# Designing a Minibinder for an Aerococcus Cys-tRNA Deacylase

The target is the Cys-tRNA(Pro)/Cys-tRNA(Cys) deacylase from Aerococcus; the sequence shown may be one domain of it.

Target sequence: MSKKHKKTNAMRLLDQAKIPYEEAIIPYRDGSFQPQAGKSSYKTLVARSHDHEIIVFVIPLDQELDLKQCARVINSKRVELVHVKELLDLTGYVRGGCSPLGMKKKYRTWYNDSCLEEEKIFVSAGERGKQIGLDPKALIEVTQGKVDHLIR

Starting binder, 93 residues: SEEREEQIRILIRKLAFLLLTDEDTQYALANVRQAMEDGDGDNPAFQAFLEIYEAAKEMKENVEDYTLDDFYALKAEFDRLLAAAQEVLEAEQ

Computed backbone of the complex, before any changes:
Amino acid sequence: MSKKHKKTNAMRLLDQAKIPYEEAIIPYRDGSFQPQAGKSSYKTLVARSHDHEIIVFVIPLDQELDLKQCARVINSKRVELVHVKELLDLTGYVRGGCSPLGMKKKYRTWYNDSCLEEEKIFVSAGERGKQIGLDPKALIEVTQGKVDHLIR
Amino acid sequence: SEEREEQIRILIRKLAFLLLTDEDTQYALANVRQAMEDGDGDNPAFQAFLEIYEAAKEMKENVEDYTLDDFYALKAEFDRLLAAAQEVLEAEQ
């Protein structure tokens, strides 16, 4: 018996762009999702520049963002991550479900250059416990993103 | 049994990975590092959080040295220190 699966804004955006993606459902346990062995998972971090611009950074899940490097990359004096409590208001996504795709407002988006070495990377689908795997070049293009070195 | 011990090691590694990659952890980590580089380097809440973060990384890399009880003891302290660092970060905003 099949159950109709509700699509997120991120999934709808990819469908509209006719970009193929793989869905990965991560069981919710103890307030956290389980890692996907052998898959390149990327996290989405939302930052604020000195001039109050919101910028989105997408880096490997197990790496640390280098905020000084990010400031240089976006040509800003200073960059700070927003507080997690701001994520819903800024992006429309709840904690643990922040996707670079389908935010309620368009922000400049940067991807760590490591993603170009992968055939497929996984990002949040826009809902806790769900990820989508797709070609990083398609992801960068559909978000009008840029690529640089962002990690420590 | 060796099979049960291996399953426990796999579980500890997964749990430590989840703790380290949680969004609250990652946002706090980046902001704490930035604040310490900006001159708040002797704040005890920030130092304590970085220390427990490194302890969690060490546990993940050396799971054979730990038990599930060790992980849950670490997680309890990790959660407390994360909250303390977040309070300091919010007060500085």
């Amino acid at each position: 018996m099949s159950k109709k699966h509700k699509k997120t804004n991120a999934m709808r955006l990819l469908d509209q762009a006719k970009i193929p993606y793989e869905e990965a459902i991560i069981p919710y346990r103890d307030g956290s999702f389980q890692p996907q062995a052998g898959k390149s998972s990327y996290k989405t971090l939302v930052a604020r520049s000195h001039d109050h611009e919101i910028i989105v950074f997408v880096i490997p899940l197990d790496q640390e963002l280098d905020l000084k490097q990010c400031a240089r990359v976006i040509n800003s004096k200073r960059v700070e991550l927003v507080h997690v409590k701001e994520l819903l208001d800024l992006t429309g996504y709840v904690r643990g479900g922040c996707s670079p795709l389908g935010m309620k407002k368009k922000y400049r988006t940067w991807y760590n250059d490591s993603c170009l070495e992968e055939e497929k990377i996984f990002v949040s689908a826009g809902e806790r416990g769900k990820q989508i795997g797709l070609d990083p070049k398609a992801l960068i293009e559909v978000t009008q993103g840029k690529v640089d070195h962002l990690i420590r | 049994s060796e099979e049960r011990e291996e399953q426990i090691r796999i579980l500890i590694r997964k749990l430590a990975f989840l703790l380290l990659t949680d969004e609250d952890t990652q946002y706090a980590l980046a902001n704490v590092r930035q604040a310490m580089e900006d001159g708040d380097g002797d704040n005890p809440a920030f130092q304590a959080f970085l220390e427990i973060y490194e302890a969690a990384k060490e546990m993940k890399e050396n799971v054979e040295d730990y038990t599930l009880d060790d992980f849950y003891a670490l997680k309890a302290e990790f959660d407390r220190l994360l909250a303390a660092a977040q309070e300091v970060l919010e007060a500085e905003q």

Every structure and every outcome below is computed by a structure prediction model, not measured in an assay.

## The middle of helix 2

The first round makes two substitutions in the binder's helix 2, Y27T/A30G. Together they are predicted to make the binder bind the target worse, so the parent sequence stays as it was. In the parent, the binder's Y27 lies against the target's L45, L81, V82, V84 and L87, and its side chain hydrogen-bonds to the backbone of V46. The binder's A30 rests on L81. With both changes the model no longer settles on a trustworthy placement, so the new contacts can't be read. Threonine is probably too small to cover what the tyrosine ring covered, though the pair doesn't show how much A30G adds.

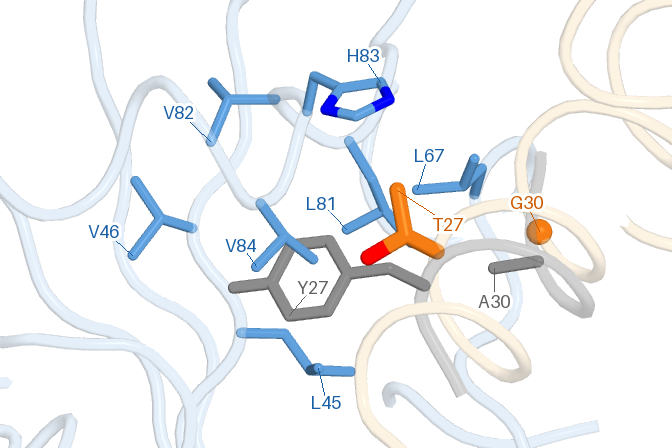
Close-up of Y27T/A30G, with the old side chains in gray, the new ones in orange and the target's residues, including L45, V46, L81 and V84, in blue. Only one of the repeated predictions is pictured each time, with dashes for its possible hydrogen bonds; the text counts only contacts that most of the models share.

## Helix 1 and the turn into helix 2

The next round is a single substitution on helix 1, R9N. The variant is predicted to associate with the target about as readily as the parent sequence, which is kept. Neither the arginine nor the asparagine has a lasting contact with the target. Losing a positive charge here probably matters little because the position sits away from the interface.

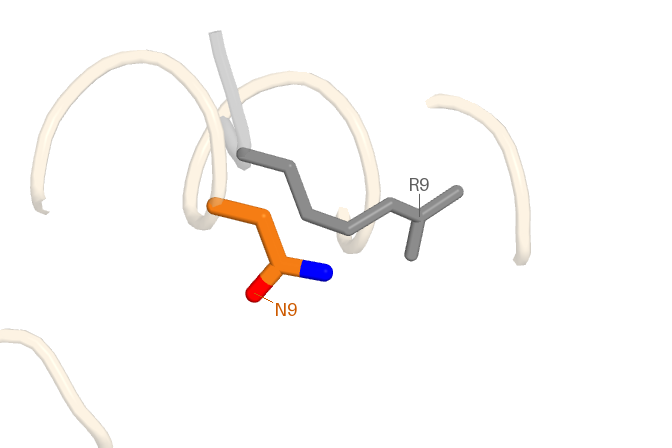
Close-up of R9N, where no target residue is close enough to be drawn.

Now two neighbors change, one in the loop after helix 1 and one at the start of helix 2: D22N/E23M. Predicted binding is steady, and the parent sequence is retained. The binder's D22 only grazes the target's G31 and S32, and N22 has no stable contact at all. E23 trades more: its side chain gives up a hydrogen bond to the backbone of the target's G96, while M23 lies against K43 and L45. Elsewhere, the binder's Y27 loses its contact with L87. The methionine's greasy contact may roughly repay the lost polar one.

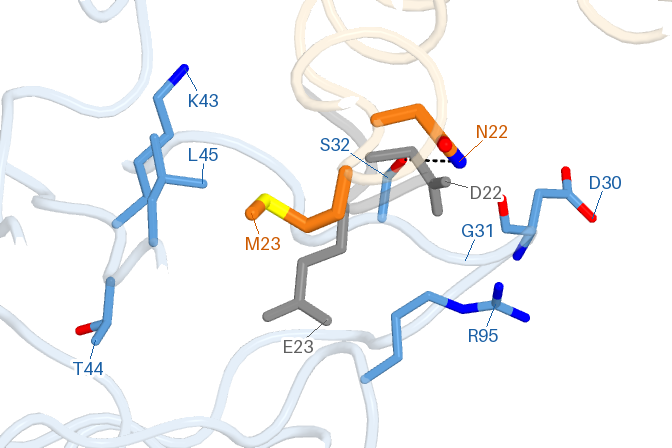
Close-up of D22N/E23M beside the target's G31, S32, K43, L45 and R95.

The following round pairs a helix 1 change with another at the tyrosine: L18F/Y27H. Recognition of the target is predicted to deteriorate, and the parent sequence carries on unchanged. Before the change, the binder's L18 touches the target's S32 and Q34, and Y27 has the broad greasy contacts and the V46 hydrogen bond described above. Afterwards the modelled placement is too uncertain to interpret. Histidine is aromatic, but it is smaller and more polar than tyrosine, which probably suits this largely greasy surface less well. L18F may also contribute.

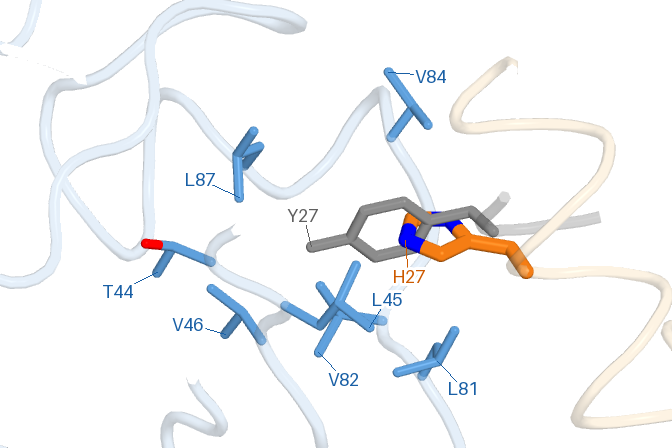
Close-up of Y27H among the target's L45, V46, L81, V82, V84 and L87.

## Positions 33 and 34, facing E64 and K68

One substitution on helix 2 comes next, Q34N. With the parent sequence as reference, predicted affinity for the target increases by a large margin, and N34 is carried forward. The binder's Q34 touches the target's L67, and its side chain hydrogen-bonds to the backbone of V79. N34 keeps both contacts and adds two hydrogen bonds to K68, one from its side chain and one from its own backbone. Asparagine has the same amide as glutamine on a shorter arm, which may fit this spot more closely. Not everything improves: the binder's D38 loses a salt bridge with R78, and E37 loses some contact with K68.

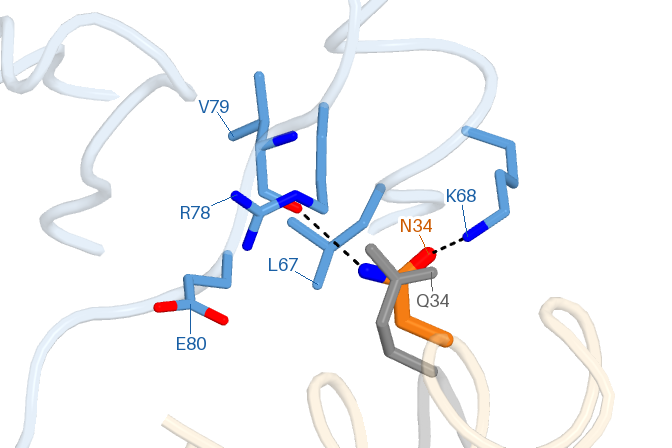
Close-up of Q34N beside the target's L67, K68, R78 and V79.

The new parent is then changed at two adjacent positions, R33L/N34M. These are predicted to make the binder bind the target far worse, so R33 and N34 both stay. The binder's R33 forms a salt bridge with the target's E64, although it also lies near R152, which has the same charge. N34 has the hydrogen bonds just described. The variant has no dependable modelled placement. Leucine can't replace arginine's charge, and methionine can't replace the amide's hydrogen bonds. Either loss could account for the drop, and this pair can't separate them.

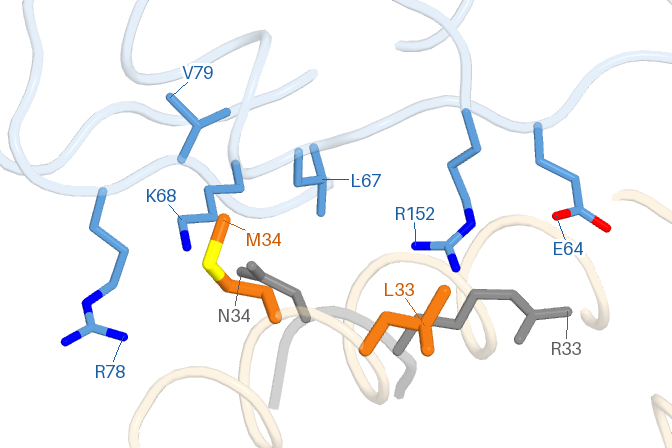
Close-up of R33L/N34M near the target's E64, L67, K68, V79 and R152.

## Facing the target's R29 to P35 loop

This round changes the end of helix 1 and the loop after it, L18S/D22R. The variant is predicted to associate with the target more readily than the parent sequence, and both substitutions are carried forward. In the current parent, the binder's L18 touches the target's Y28 and F33; S18 instead hydrogen-bonds to Q34. D22 gives up a salt bridge with R95, while R22 rests on G31. Serine's small polar side chain may suit this partly polar loop. The local contacts alone don't make a clear case for R22, however. There are gains elsewhere too: the binder's D38 regains its salt bridge with R78, D24 touches V84 and Q86 touches H83.

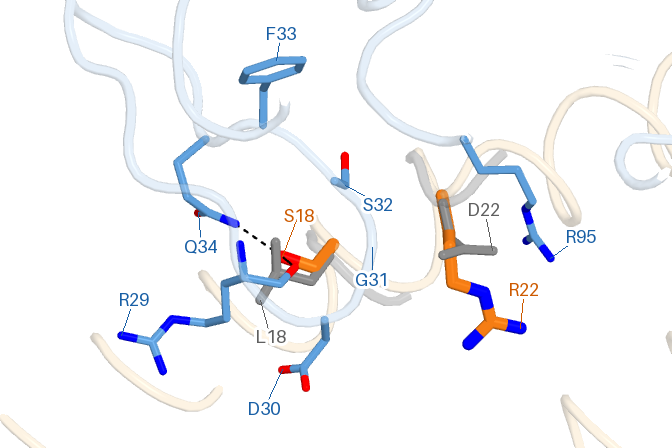
Close-up of L18S/D22R against the target's R29, G31, F33, Q34 and R95.

Two acidic residues arrive together in the next round, L15E/R33E. Predicted binding is much lower, and the parent sequence is kept. On helix 1, the binder's L15 rests on the target's R29, and E15 makes a salt bridge with that same arginine. On helix 2, R33 loses its salt bridge with E64, and E33 makes only slight contact with R152. A negative side chain facing the negative E64 is a likely problem, though L15E can't be cleared of blame. The binder's Q26 also loses its hydrogen bond to K43, and E23 its contact with R95. New contacts, such as a salt bridge between R22 and the target's D30, don't make up for this in the prediction.

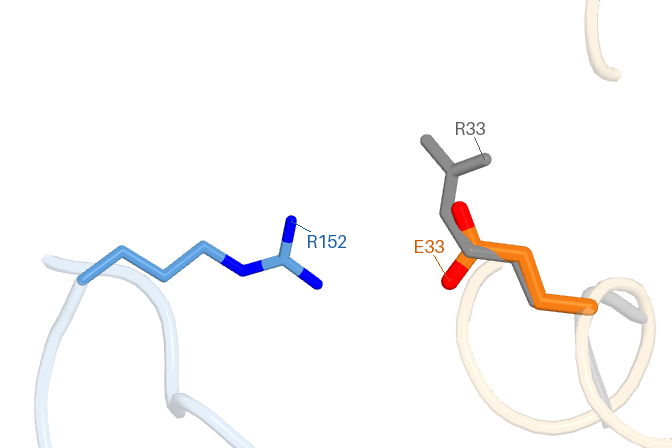
Close-up of R33E near the target's R152, with the old binder laid onto the new pose.

## The polar positions of helix 2

Position 34 changes alone this time, N34T. Recognition of the target is predicted to deteriorate, and N34 remains. The binder's T34 still touches the target's L67, but the side-chain hydrogen bonds to K68 and to the backbone of V79 are gone. So is the salt bridge between the binder's D38 and R78. Threonine is polar but has no amide, which probably leaves it unable to serve both partners.

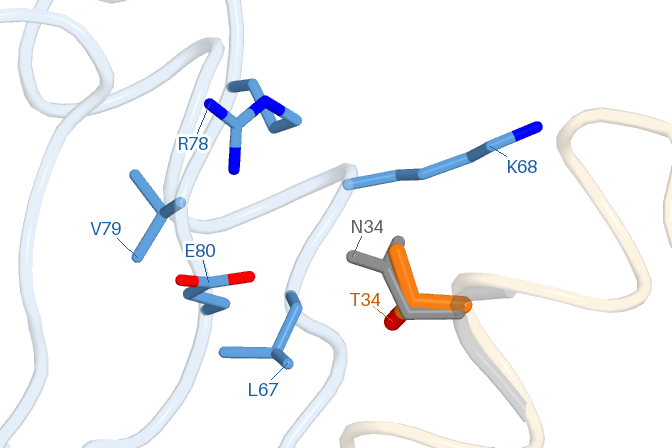
Close-up of N34T beside the target's L67, K68, R78 and V79.

A near neighbor on the same helix is next, N31D. With the parent sequence as reference, predicted affinity decreases sharply, so N31 stays. The binder's N31 touches the target's L81, and its side chain hydrogen-bonds to that residue's backbone. D31 has no lasting contact, and the whole binder shifts in the model. Y27 loses L45, and D24 loses both V84 and its salt bridge with R95. Aspartate is almost the same size as asparagine, so the added negative charge is the likely cause.

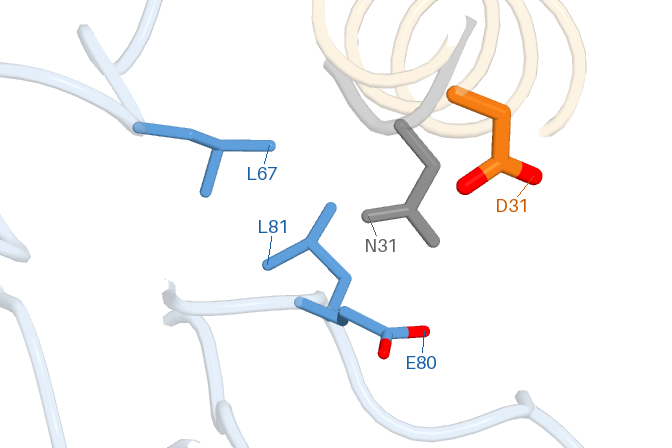
Close-up of N31D near the target's L67, E80 and L81.

## Helix 4, beside H83

Helix 4 gets its first substitution, E90G. It is predicted to make the binder bind the target worse, and the parent sequence is unchanged. The binder's E90 both touches the target's H83 and hydrogen-bonds to it. G90 does neither, and the nearby Q86 loses its own contact with H83. Glycine offers no side chain and no negative charge here, which probably weakens this edge of the interface.

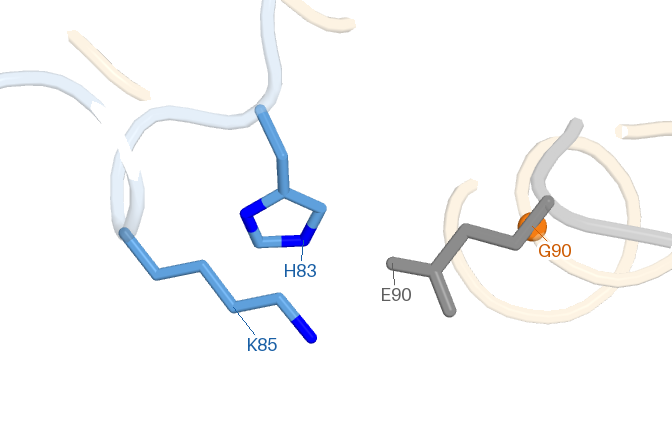
Close-up of E90G near the target's H83 and K85.

## The two aromatic residues, F17 and Y27

One aromatic residue on helix 1 and one on helix 2 change together, F17M/Y27M. The variant is predicted to associate far less readily than the parent sequence, which stays in place. The binder's F17 lies against the target's Q34, P35 and L61, while Y27 keeps its greasy neighbors and its hydrogen bond to the backbone of V46. No reliable placement emerges for the double variant. Methionine is greasy, but it has neither an aromatic ring nor a hydroxyl, so it probably can't do all that tyrosine does. How much of the drop belongs to F17M is unknown.

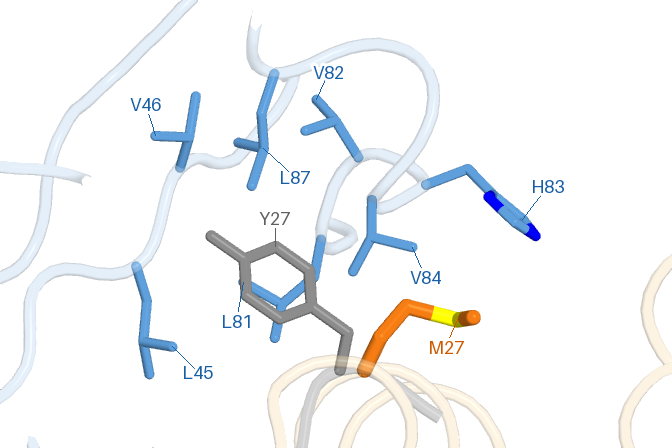
Close-up of Y27M among the target's L45, V46, L81, V82, V84 and L87.

## Around E64 and K43

Two positions near the target's E64 change next, L29N/Y53F. Predicted binding is steady, and neither substitution is carried forward. On helix 2, the binder's L29 rests on E64, and N29 hydrogen-bonds to it instead. On helix 3, Y53 only brushes E64, whereas F53 sits more firmly against it. The binder's K57 gains a salt bridge with E64, but D24 loses its salt bridge with R95 and its contact with V84. These gains and losses may simply balance.

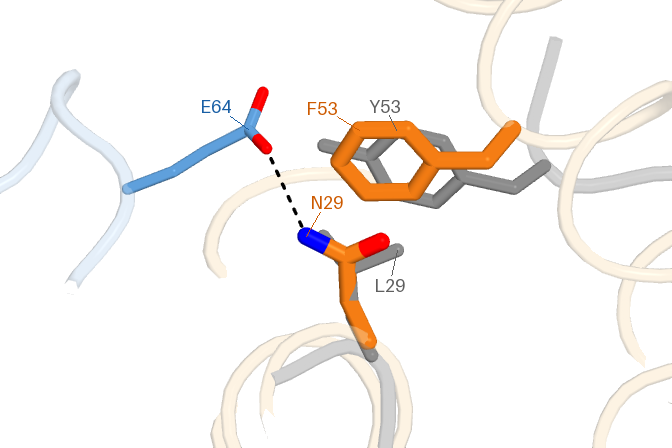
Close-up of L29N/Y53F beside the target's E64.

The next pair joins helix 2 and helix 4, Q26S/E90D. Recognition of the target is predicted to improve, and both substitutions enter the parent sequence. The binder's Q26 hydrogen-bonds to the target's K43, and the shorter S26 still does. D90 makes only faint contact with H83, losing the hydrogen bond E90 had. Meanwhile the salt bridge with R95 passes from the binder's D24 to E23. Serine's smaller size may ease the fit near K43, but the contacts don't fully explain the gain or show which substitution brings it.

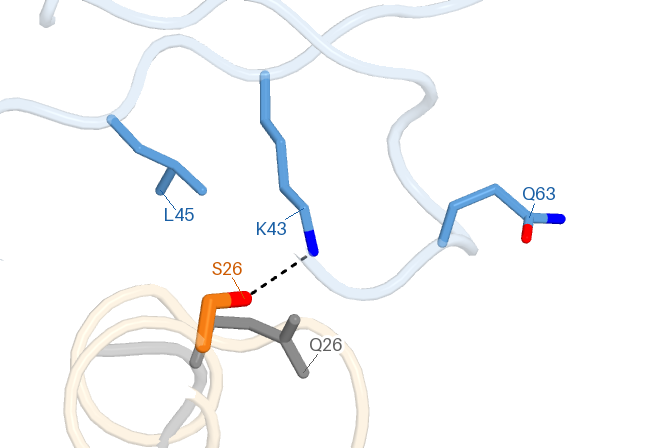
Close-up of Q26S near the target's K43, L45 and Q63.

## Charged and outlying positions

Here a charge is reversed on helix 1 and an acid shortened on helix 2, K14E/E37D. Predicted affinity is maintained relative to the parent sequence, which is kept. The binder's K14 touches the target's Q34 and hydrogen-bonds to it through its own backbone; E14 forms a salt bridge with R29 instead. E37 has a salt bridge with R152 and rests on K68, while D37 has only a light touch on K68. The binder's D38 also loses its salt bridge with R78. The new pairing of opposite charges at R29 may offset these losses.

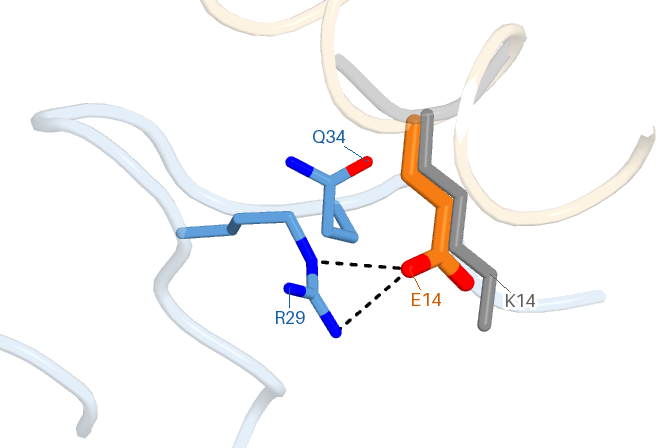
Close-up of K14E near the target's R29 and Q34.

The binder's tail changes next, Q93P. It is predicted to make the binder bind the target no differently, and the parent sequence stands. Q93 makes only passing contact with the target's E80, and P93 makes no stable contact. With so little there to begin with, losing a polar side chain probably costs little.

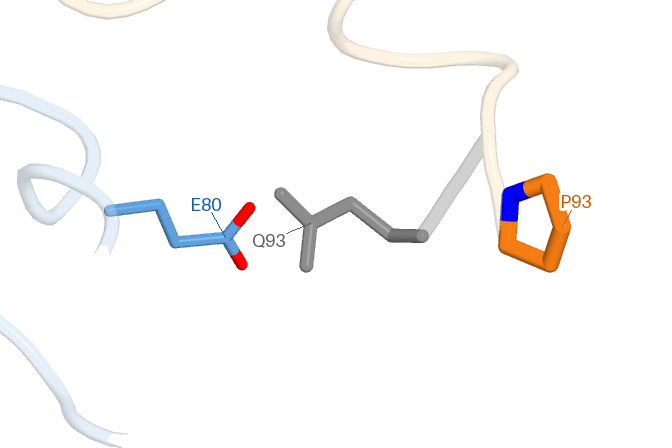
Close-up of Q93P near the target's E80.

## Back to L81 and the R29 loop

Two helix 2 positions change together, L29F/N31P. The variant is predicted to associate less readily than the parent sequence, so L29 and N31 remain. The binder's F29 still rests on the target's E64, much as L29 did. P31 still touches L81 but loses the side-chain hydrogen bond to its backbone, since proline has no polar side chain. That is a plausible reason for the drop, though L29F may share in it. The binder's A30 also loses L81, and K14 loses its contacts with Q34.

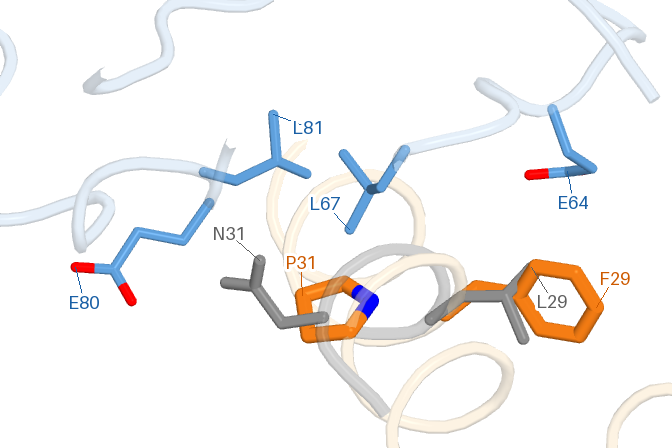
Close-up of L29F/N31P near the target's E64, L67, E80 and L81.

Another pair spans helices 1 and 3, S18A/Y53F. Predicted binding is steady, and the parent sequence is retained. The side chain of the binder's S18 now hydrogen-bonds to the backbone of the target's R29. A18 can't, and only skims R29, D30, S32 and Q34. F53 touches E64 as lightly as Y53 did. That single hydrogen bond from serine is probably worth little by itself.

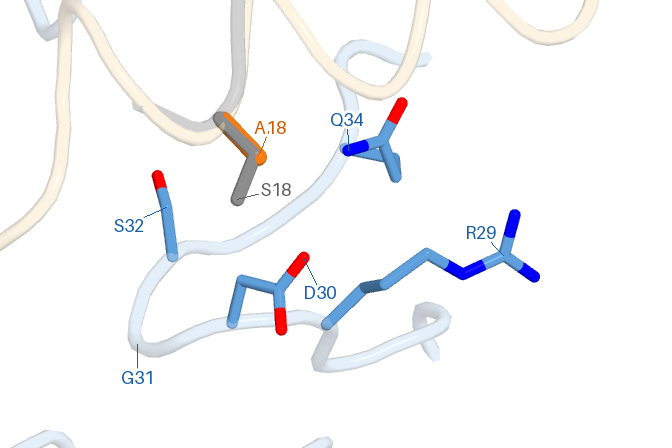
Close-up of S18A beside the target's R29, D30, G31, S32 and Q34.

The best design overall is therefore the parent that emerged from Q26S/E90D. It differs from the starting binder by L18S, D22R, Q26S, Q34N and E90D, and it is predicted to bind far better.

Final binder sequence: SEEREEQIRILIRKLAFSLLTREDTSYALANVRNAMEDGDGDNPAFQAFLEIYEAAKEMKENVEDYTLDDFYALKAEFDRLLAAAQEVLDAEQ

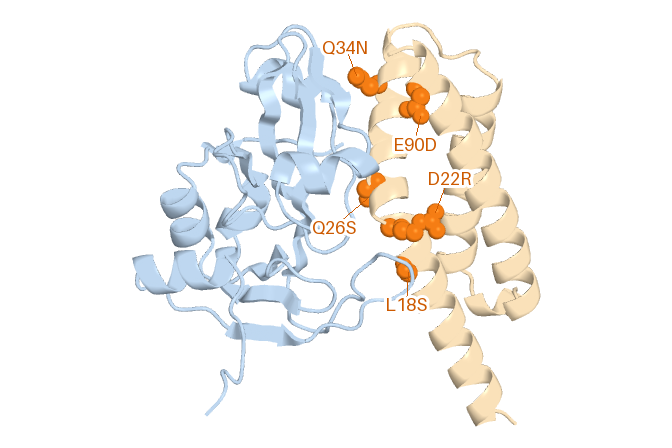
The whole final complex, with the target in pale blue, the binder in pale orange and the side chains that differ from the start as orange spheres.

## What this target wants from a binder

The predictions favor a binder whose helix 2 carries most of the interface. At its center, position 27 wants a tyrosine, a large aromatic ring with a hydroxyl, set against the target's L45, L81, V82, V84 and L87 and bonded to the backbone of V46. Threonine, histidine and methionine all fare worse there, though always alongside a second substitution. F17 appears to help by covering P35 and L61, but it was only tested together with Y27.

Positions 31 and 34 want asparagine. At 34, both glutamine and threonine do worse in single-substitution comparisons, so the short amide that reaches K68 and the backbone of V79 is well supported. At 31, a negative charge is strongly disfavored, and proline also does worse, in company with L29F.

Charge should complement the target. A positive residue at 33 suits E64: leucine and glutamate there both come with large predicted losses, each in a pair. Acidic residues at 23, 37 and 38 can meet R95, R152, K68 and R78, but E23M and E37D, each in a pair, cost nothing overall, so these contacts look adjustable.

Near the target's R29 to P35 loop, a small residue at 18 is enough, with serine and alanine about equal. At position 90, an acid is favored over glycine, even when it hardly touches H83. Positions 9 and 93 look free to vary. The main things to avoid are shrinking the central tyrosine, putting a negative charge at 31 or 33, and giving up the amide at 34.